Designing a minibinder against a YhcH/YjgK/YiaL family protein

A tyrosine on a strand is the landmark of the binding site on this target, a YhcH/YjgK/YiaL family protein from Trichococcus. A glutamate, a leucine and a proline follow it along the strand, and a neighbouring helix adds a phenylalanine. The structures described here are computed, and each outcome reflects a prediction about the interface rather than a measured affinity.

Target sequence: MIYDYVKNLDVYAALLPRLANYKNFLADSKELAVGRYELPDGDFVLIQEGTTKPVSEGKFEAHEKFLDLQVVVAGQEQIKWQNVALLSETAAYDPATDKVNFSGEGDVLSITEGMFYIMFPQDGHMACVHLDAPSPYRKLVIKIKL

Starting design, a helical minibinder of 70 residues: NDSNLTPEELAKKLQAEIERRGGYNPIQALVELQLIADEYKREGRDFTVDELFAEYDRRRAAAKRARRAQ

Predicted structure:
């Protein structure tokens, strides 16, 4: 799992070369309408807005076809993370949604405006949650095809 | 008339045309052209790829003028 500020995105480009293609897009994408947009090479981006939910209502998920690059462009969220090897599968992988679900315990991280995180297939996560109070957010979810 | 293409077919055609024309940011243009196509679909308006580019070019020029006026 990677968790950093967008200004540091280039640090990870040797590991994930397609990040270099997305850094300028992320800087200029603030006015896009909520929706799904196709990207080159089978990637796509989701533009999302919402309000966080209590962490107790979240479920761990992971993905197999796509790697998540998630960027908070306004507001904030918290996420809960754990390596899937330390979680228990509760729902089998669904290829239609690219999701497998888990139960268990993990660590909470705060994602504020201008931050990103990257979730690999081994990264079990709950997104858009909170420990204390609901928070509005706007985020980009770039799905990078594996 | 390109209004009947699936989202995936339209995106493929837009990407090829972005590359052929040159002078565009390949990701930003692809996303913005899809945004314009979605707006036209909601308005019940048919379109071609050439019309999408014409509108995108108009928006880029207008944004540059607005930025210089500040």
């Amino acid at each position: 799992m990677i968790y950093d500020y967008v200004k540091n995105l280039d640090v990870y480009a040797a590991l994930l070369p397609r990040l270099a293609n997305y850094k300028n897009f992320l800087a200029d994408s603030k006015e896009l309408a909520v929706g799904r947009y196709e990207l080159p090479d089978g990637d796509f981006v989701l533009i999302q807005e919402g309000t966080t939910k209590p962490v107790s209502e979240g479920k761990f998920e992971a993905h197999e076809k796509f790697l998540d690059l998630q960027v908070v462009v306004a507001g904030q969220e918290q996420i809960k993370w754990q390596n899937v090897a330390l979680l228990s599968e509760t729902a089998a992988y669904d290829p239609a949604t690219d999701k497998v679900n888990f139960s268990g315990e993990g660590d909470v991280l705060s994602i504020t405006e201008g931050m990103f995180y990257i979730m690999f297939p081994q990264d079990g996560h709950m997104a858009c949650v909170h420990l204390d109070a609901p928070s509005p957010y706007r985020k980009l979810v770039i799905k990078i095809k594996l | 008339n390109d209004s009947n293409l699936t989202p995936e077919e339209l995106a493929k055609k837009l990407q090829a045309e972005i590359e052929r024309r040159g002078g565009y940011n390949p990701i930003q243009a692809l996303v913005e052209l899809q945004l314009i196509a979605d707006e036209y679909k909601r308005e019940g308006r048919d379109f071609t790829v050439d019309e999408l580019f014409a509108e995108y070019d108009r928006r880029r020029a207008a944004a540059k003028r607005a930025r210089r006026a500040q």

At the start, the binder's second helix makes most of the contacts. Its Ile27, Leu30, Val31, Gln34 and Leu35 form a stripe that meets target Phe25 and the strand from Tyr37 to Pro40. From the binder's first helix, Ala11 and Gln15 reach target Glu38 and Pro40, respectively. Each step mutates the best design so far and is compared with it.

The first step, Ala11→His in the first helix, has a strongly negative predicted effect. The alanine rests its methyl group against target Glu38, whereas with histidine the binder cannot be placed reliably on the target. The ring may be too large for the space beside the strand. Ala11 stays.

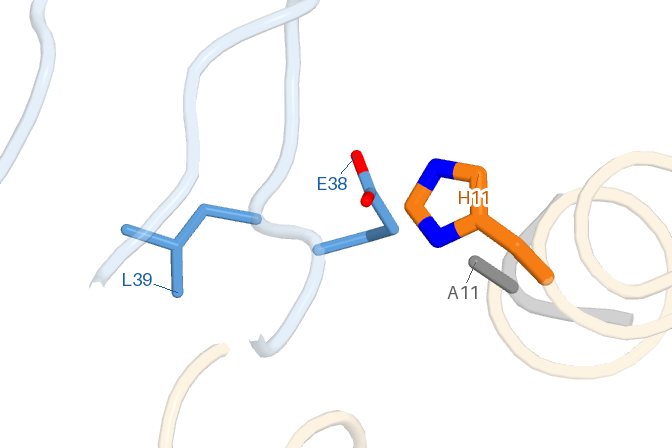
Ala11→His beside target Glu38 and Leu39, with the old side chain in gray, the new one in orange and target residues in blue. Only one of the repeated predictions is pictured each time, with dashes for its possible hydrogen bonds; some don't hold up in repeat predictions, and the text doesn't count them.

Glu8→Asp and Val31→Arg together come out far behind in the prediction. Binder Glu8, in the first helix, has no consistent partner at this stage, but Val31 sits among target Phe25, Leu32 and Tyr37. The variant yields no trustworthy complex and is dropped. A long, charged arginine in that hydrophobic patch is the likelier cause, although this step cannot separate the mutations.

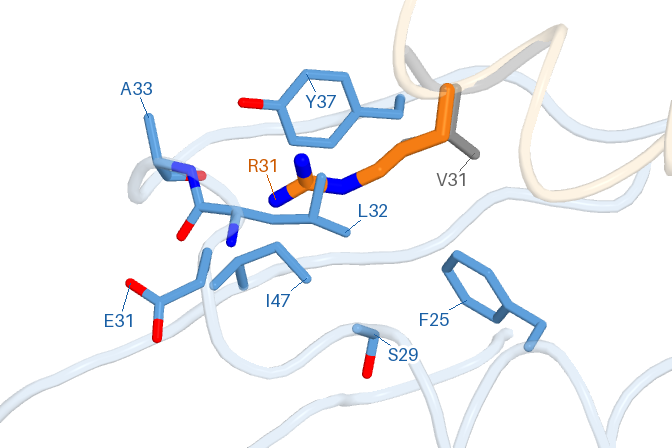
Val31→Arg, laid onto the earlier design's pose, near target Phe25, Leu32, Ala33 and Tyr37.

With Asp38→Gln in the second helix, predicted affinity rises sharply. The aspartate only grazes target Tyr37, while the glutamine forms a hydrogen bond to the backbone of target Arg36. Glutamine is one carbon longer and its amide can donate a hydrogen bond, which probably lets it engage a backbone that aspartate cannot. Gln38 is carried forward.

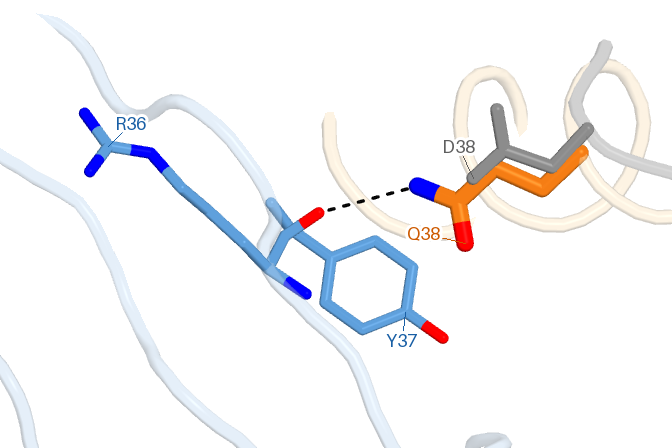
Asp38→Gln with target Arg36 and Tyr37.

Combining Val31→Tyr with Gln34→Leu makes predicted binding much weaker. Before the change, the valine occupies the hydrophobic patch, and the glutamine lies along target Tyr37 and Glu38, hydrogen bonding to the Glu38 backbone. Afterwards no dependable binding arrangement emerges. Tyrosine could crowd the patch and leucine cannot make that bond, so either could be responsible. Neither is kept.

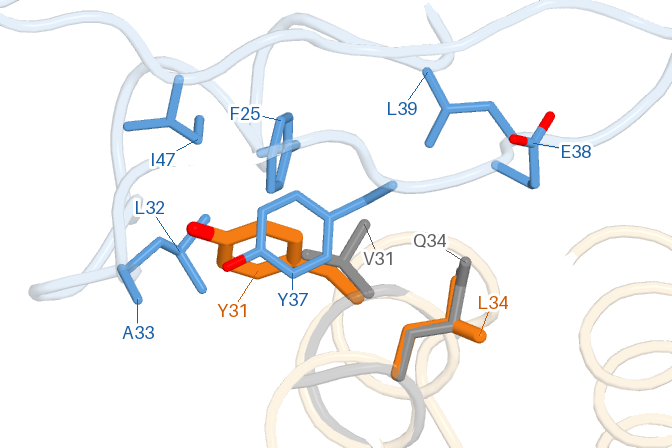
Val31→Tyr and Gln34→Leu, overlaid on the earlier design's pose, near target Phe25, Leu32, Tyr37 and Glu38.

Gln34→Leu alone also falls far behind in the prediction and is discarded. The binder again has no well-defined position, so this mutation is sufficient for the loss, and the effect of tyrosine at 31 remains unknown. Because leucine is close to glutamine in size, the missing hydrogen bond to the target's Glu38 backbone is a more plausible explanation than crowding.

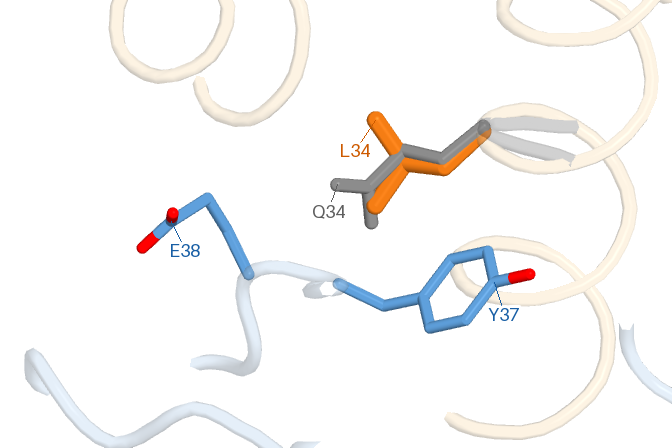
Gln34→Leu, superimposed on the earlier design's pose, with target Tyr37 and Glu38.

The next step pairs Gln15→Tyr with Gln28→Leu, and the predicted effect is positive. Binder Tyr15 leans on target Pro40, as the glutamine does. In the second helix, Gln28 only brushes target Phe25 and Asp28, whereas Leu28 settles against both and reaches target Leu32. Binder Glu32 also gains contact with that leucine. Fuller coverage of the hydrophobic patch is a reasonable explanation, but neither mutation can take sole credit. Both are carried forward.

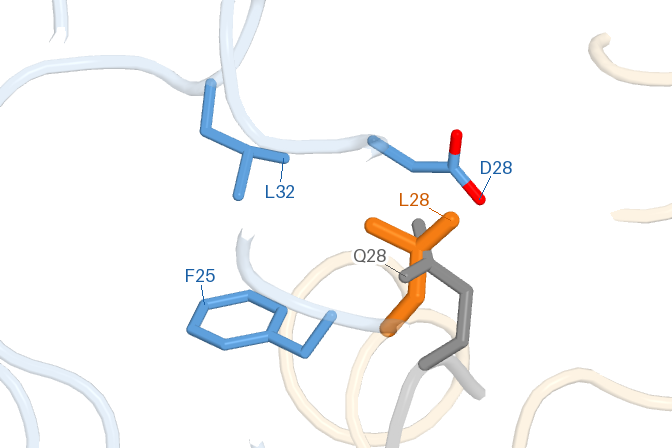
Gln28→Leu with target Phe25, Asp28 and Leu32.

Predicted affinity falls steeply with Ile27→Thr and Leu28→Glu. In the best design so far, Ile27 nestles against target Tyr22, Phe25 and Pro40, and Leu28 covers target Phe25, Asp28 and Leu32. The variant has no convincing placement. Threonine offers less nonpolar surface, and glutamate would bring negative charge near target Asp28, so both may contribute. The pair is set aside.

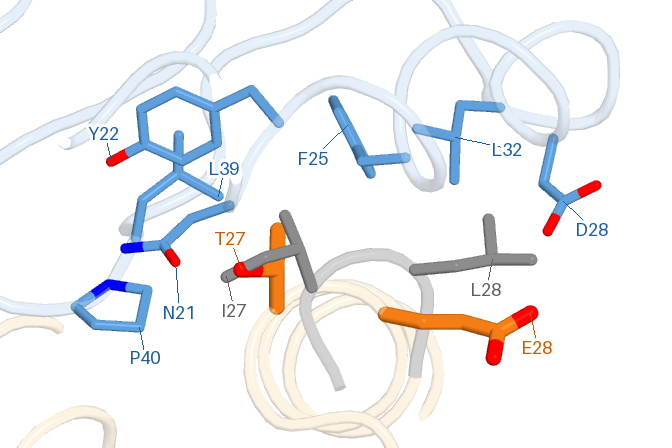
Ile27→Thr and Leu28→Glu near target Tyr22, Phe25, Asp28, Leu32 and Pro40.

Glu8→Leu gives much weaker predicted binding. Binder Glu8 now lies close to target Glu38, and the leucine hardly reaches that residue. Removing one of two neighbouring negative charges would ordinarily be expected to help, so the contacts do not explain this result. Glu8 remains.

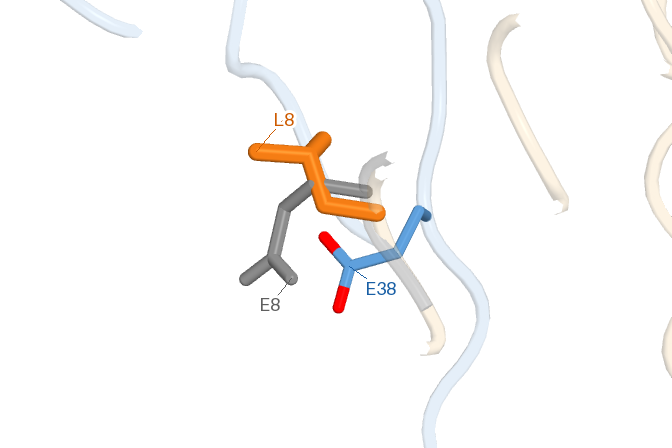
Glu8→Leu beside target Glu38.

Leu35→Ile, in the second helix, comes out ahead in the prediction. The leucine contacts target Ala33 and Tyr37; the isoleucine keeps both and adds target Leu32, while binder Val31 loses its own contact with Leu32. The two side chains are isomers, so the gain probably comes from shape, with a branch nearer the backbone fitting the target's loop better. Ile35 joins the best design so far.

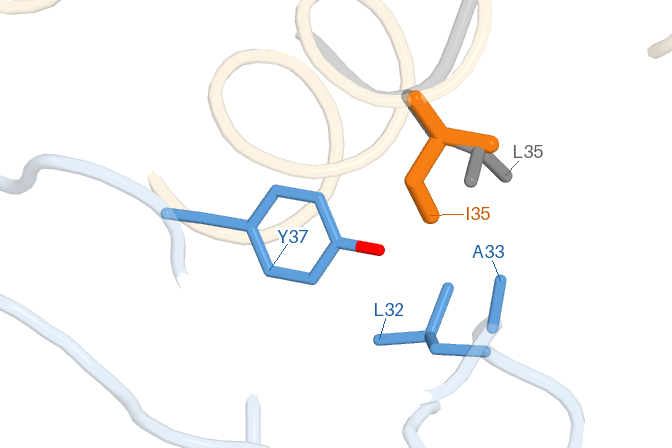
Leu35→Ile with target Leu32, Ala33 and Tyr37.

For Leu30→Ala with Ile35→Lys, the predicted effect is strongly negative. Binder Leu30 lies against target Leu39 and Pro40, whereas the short alanine makes no lasting contact. Lys35 retains target Ala33 and Tyr37 but loses Leu32. Elsewhere, binder Glu8, Leu28 and Gln38 lose their packing against target Glu38, Phe25 and Tyr37, respectively.

Some contacts are gained: binder Tyr15 reaches target Leu39 and hydrogen bonds to the Glu38 backbone, and Val31 recovers target Leu32. These apparently do not make up for replacing two hydrophobic side chains, though each mutation's share is unknown. Both are rejected.

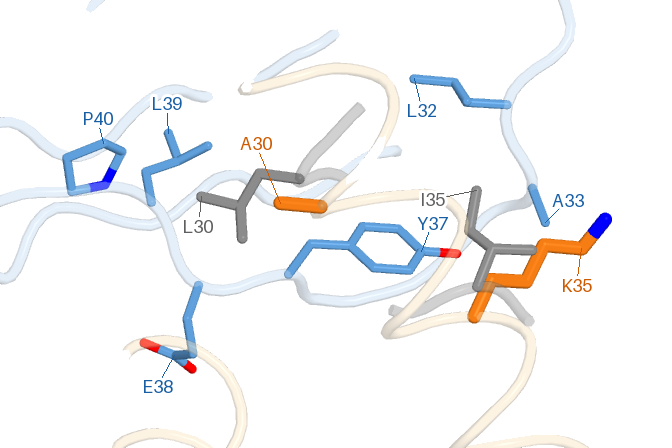
Leu30→Ala and Ile35→Lys near target Leu32, Ala33, Tyr37, Leu39 and Pro40.

Arg65→Ala leaves predicted affinity about the same. The position is in the third helix, and neither side chain has a steady partner on the target, which fits the neutral result. The design keeps Arg65.

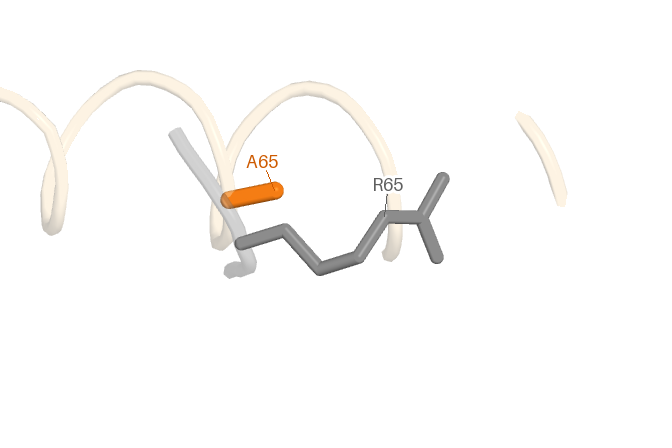
Arg65→Ala, with no target residue close enough to be drawn.

With Ala11→Leu, predicted binding is weaker. The leucine keeps the contact with target Glu38 and adds Leu39, but binder Leu30 loses Leu39 and binder Glu8 no longer sits against Glu38. The larger side chain seems to gain its contact at its neighbours' expense. Together with the histidine result, this suggests that there is little room at position 11, and alanine stays.

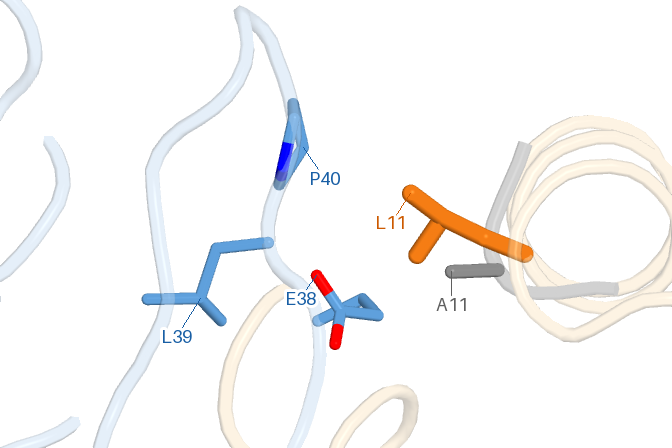
Ala11→Leu with target Glu38, Leu39 and Pro40.

Tyr15→Met comes out roughly level in the prediction. Both side chains rest on target Pro40 from the first helix, so an aromatic ring appears unnecessary for covering the proline. Tyr15 is retained.

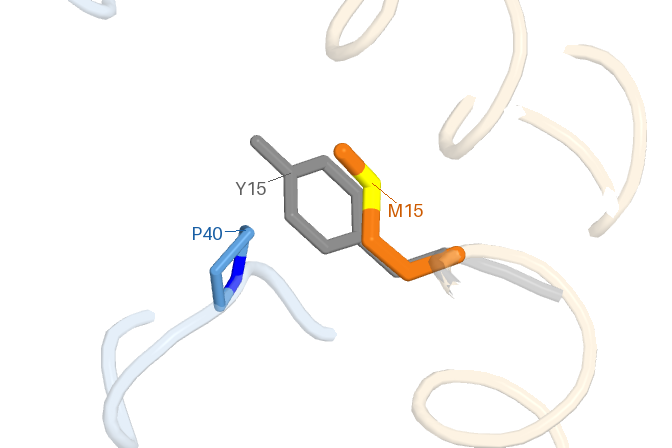
Tyr15→Met beside target Pro40.

The predicted effect of Ile27→Leu is about neutral. The leucine keeps the contacts with target Tyr22, Phe25 and Pro40 and adds Asn21. Nearby, binder Asn25 gains a hydrogen bond to target Asp28 and Val31 regains target Leu32, while binder Leu28 loses Phe25. This part of the site seems to accommodate either isomer, and the added contacts bring no clear benefit. Ile27 stays.

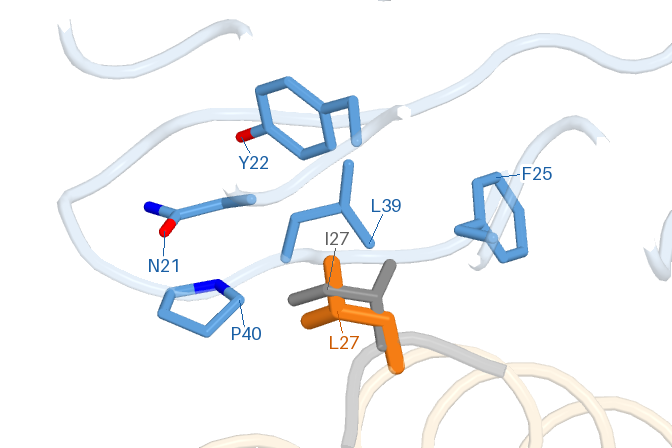
Ile27→Leu among target Asn21, Tyr22, Phe25, Leu39 and Pro40.

Leu28→Asp comes out behind in the prediction. The aspartate still touches target Phe25 and forms a salt bridge with target Lys30, but it gives up Leu32 and places its charge near the target's own Asp28. Binder Ile35 also loses target Ala33. Repulsion and poorer hydrophobic coverage probably outweigh the salt bridge, and Leu28 is kept.

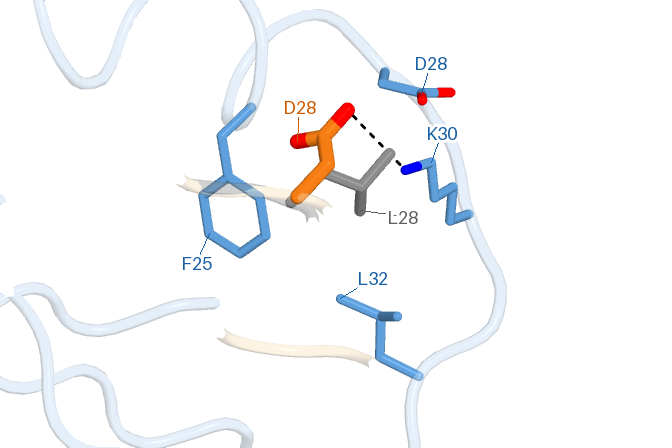
Leu28→Asp with target Phe25, Asp28, Lys30 and Leu32.

Glu8→Asp on its own leaves predicted binding essentially unchanged. The glutamate lies against target Glu38 despite their like charges, and the shorter aspartate only skims it. This tolerance points to Val31→Arg as the problem in the earlier pair, although the design has since changed. It also suggests that losing the Glu38 contact is not enough to explain the Glu8→Leu result. Glu8 is retained.

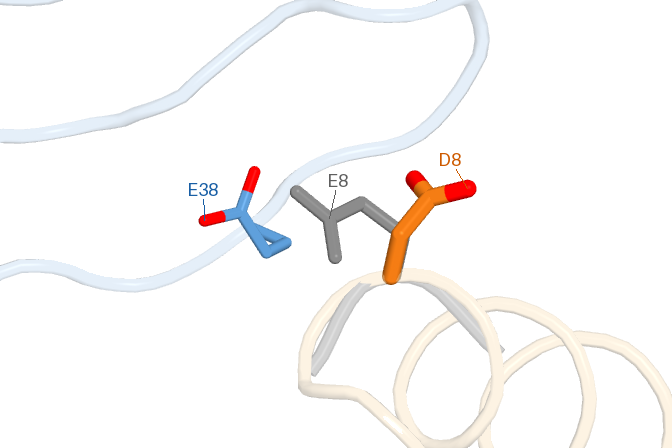
Glu8→Asp beside target Glu38.

When Ala11→His is combined with Leu30→Phe, predicted affinity falls a long way. The original residues meet adjoining parts of the target strand, Ala11 at Glu38 and Leu30 at Leu39 and Pro40, and the variant produces no reliable complex. Histidine alone does comparable damage in the starting design, so this step says little about phenylalanine at 30. Neither mutation is adopted.

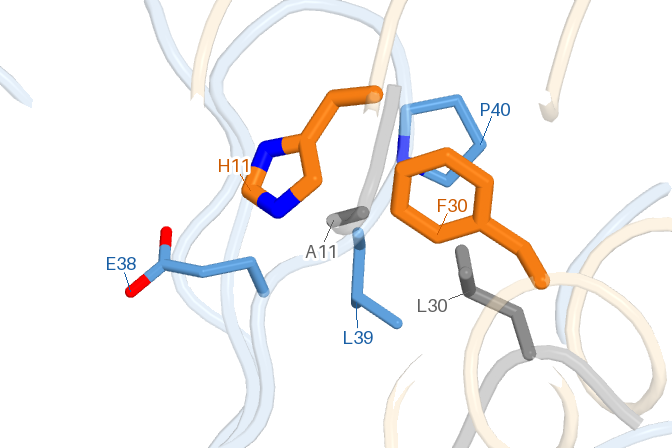
Ala11→His and Leu30→Phe with target Glu38, Leu39 and Pro40.

Gln34→Lys has a large negative predicted effect. The glutamine lies along target Tyr37 and bonds to the Glu38 backbone, while with lysine the binder's placement becomes uncertain. Lysine can donate hydrogen bonds, but it is longer, charged and unable to accept them. Since leucine fares as poorly, the position probably depends on the geometry of the neutral amide. Gln34 stays.

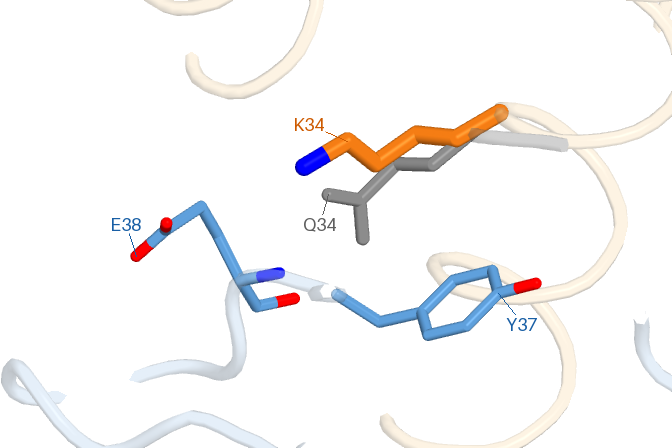
Gln34→Lys with target Tyr37 and Glu38.

The best design overall carries Gln15→Tyr, Gln28→Leu, Leu35→Ile and Asp38→Gln. It comes out far ahead of the starting design in the prediction, and its interface is modelled with confidence.

Final sequence: NDSNLTPEELAKKLYAEIERRGGYNPILALVELQIIAQEYKREGRDFTVDELFAEYDRRRAAAKRARRAQ

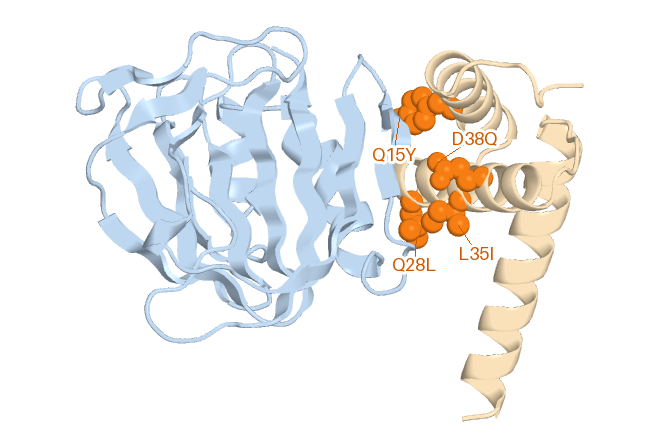
The whole final complex, with the target in pale blue, the binder in pale orange and the side chains that differ from the start as orange spheres.

Against this target, the predictions favor a helix that lays aliphatic side chains over the surface formed by target Phe25, Leu32, Tyr37, Leu39 and Pro40. On the binder, that means isoleucine or leucine at 27, leucine at 28 and 30, valine at 31, and isoleucine in preference to leucine at 35. They also favor glutamines at binder positions 34 and 38, which hydrogen bond to the target's backbone at Glu38 and Arg36, respectively. In the first helix, they favor a small alanine at 11, accept tyrosine or methionine at 15, and prefer either acidic residue to leucine at 8, for reasons the contacts do not reveal.

The changes to avoid are replacing binder Gln34, adding bulk at 11 and putting charge into the hydrophobic stripe. Every variant with a charged residue at 28, 31 or 35 has weaker predicted binding, although only Leu28→Asp shows this as a single mutation.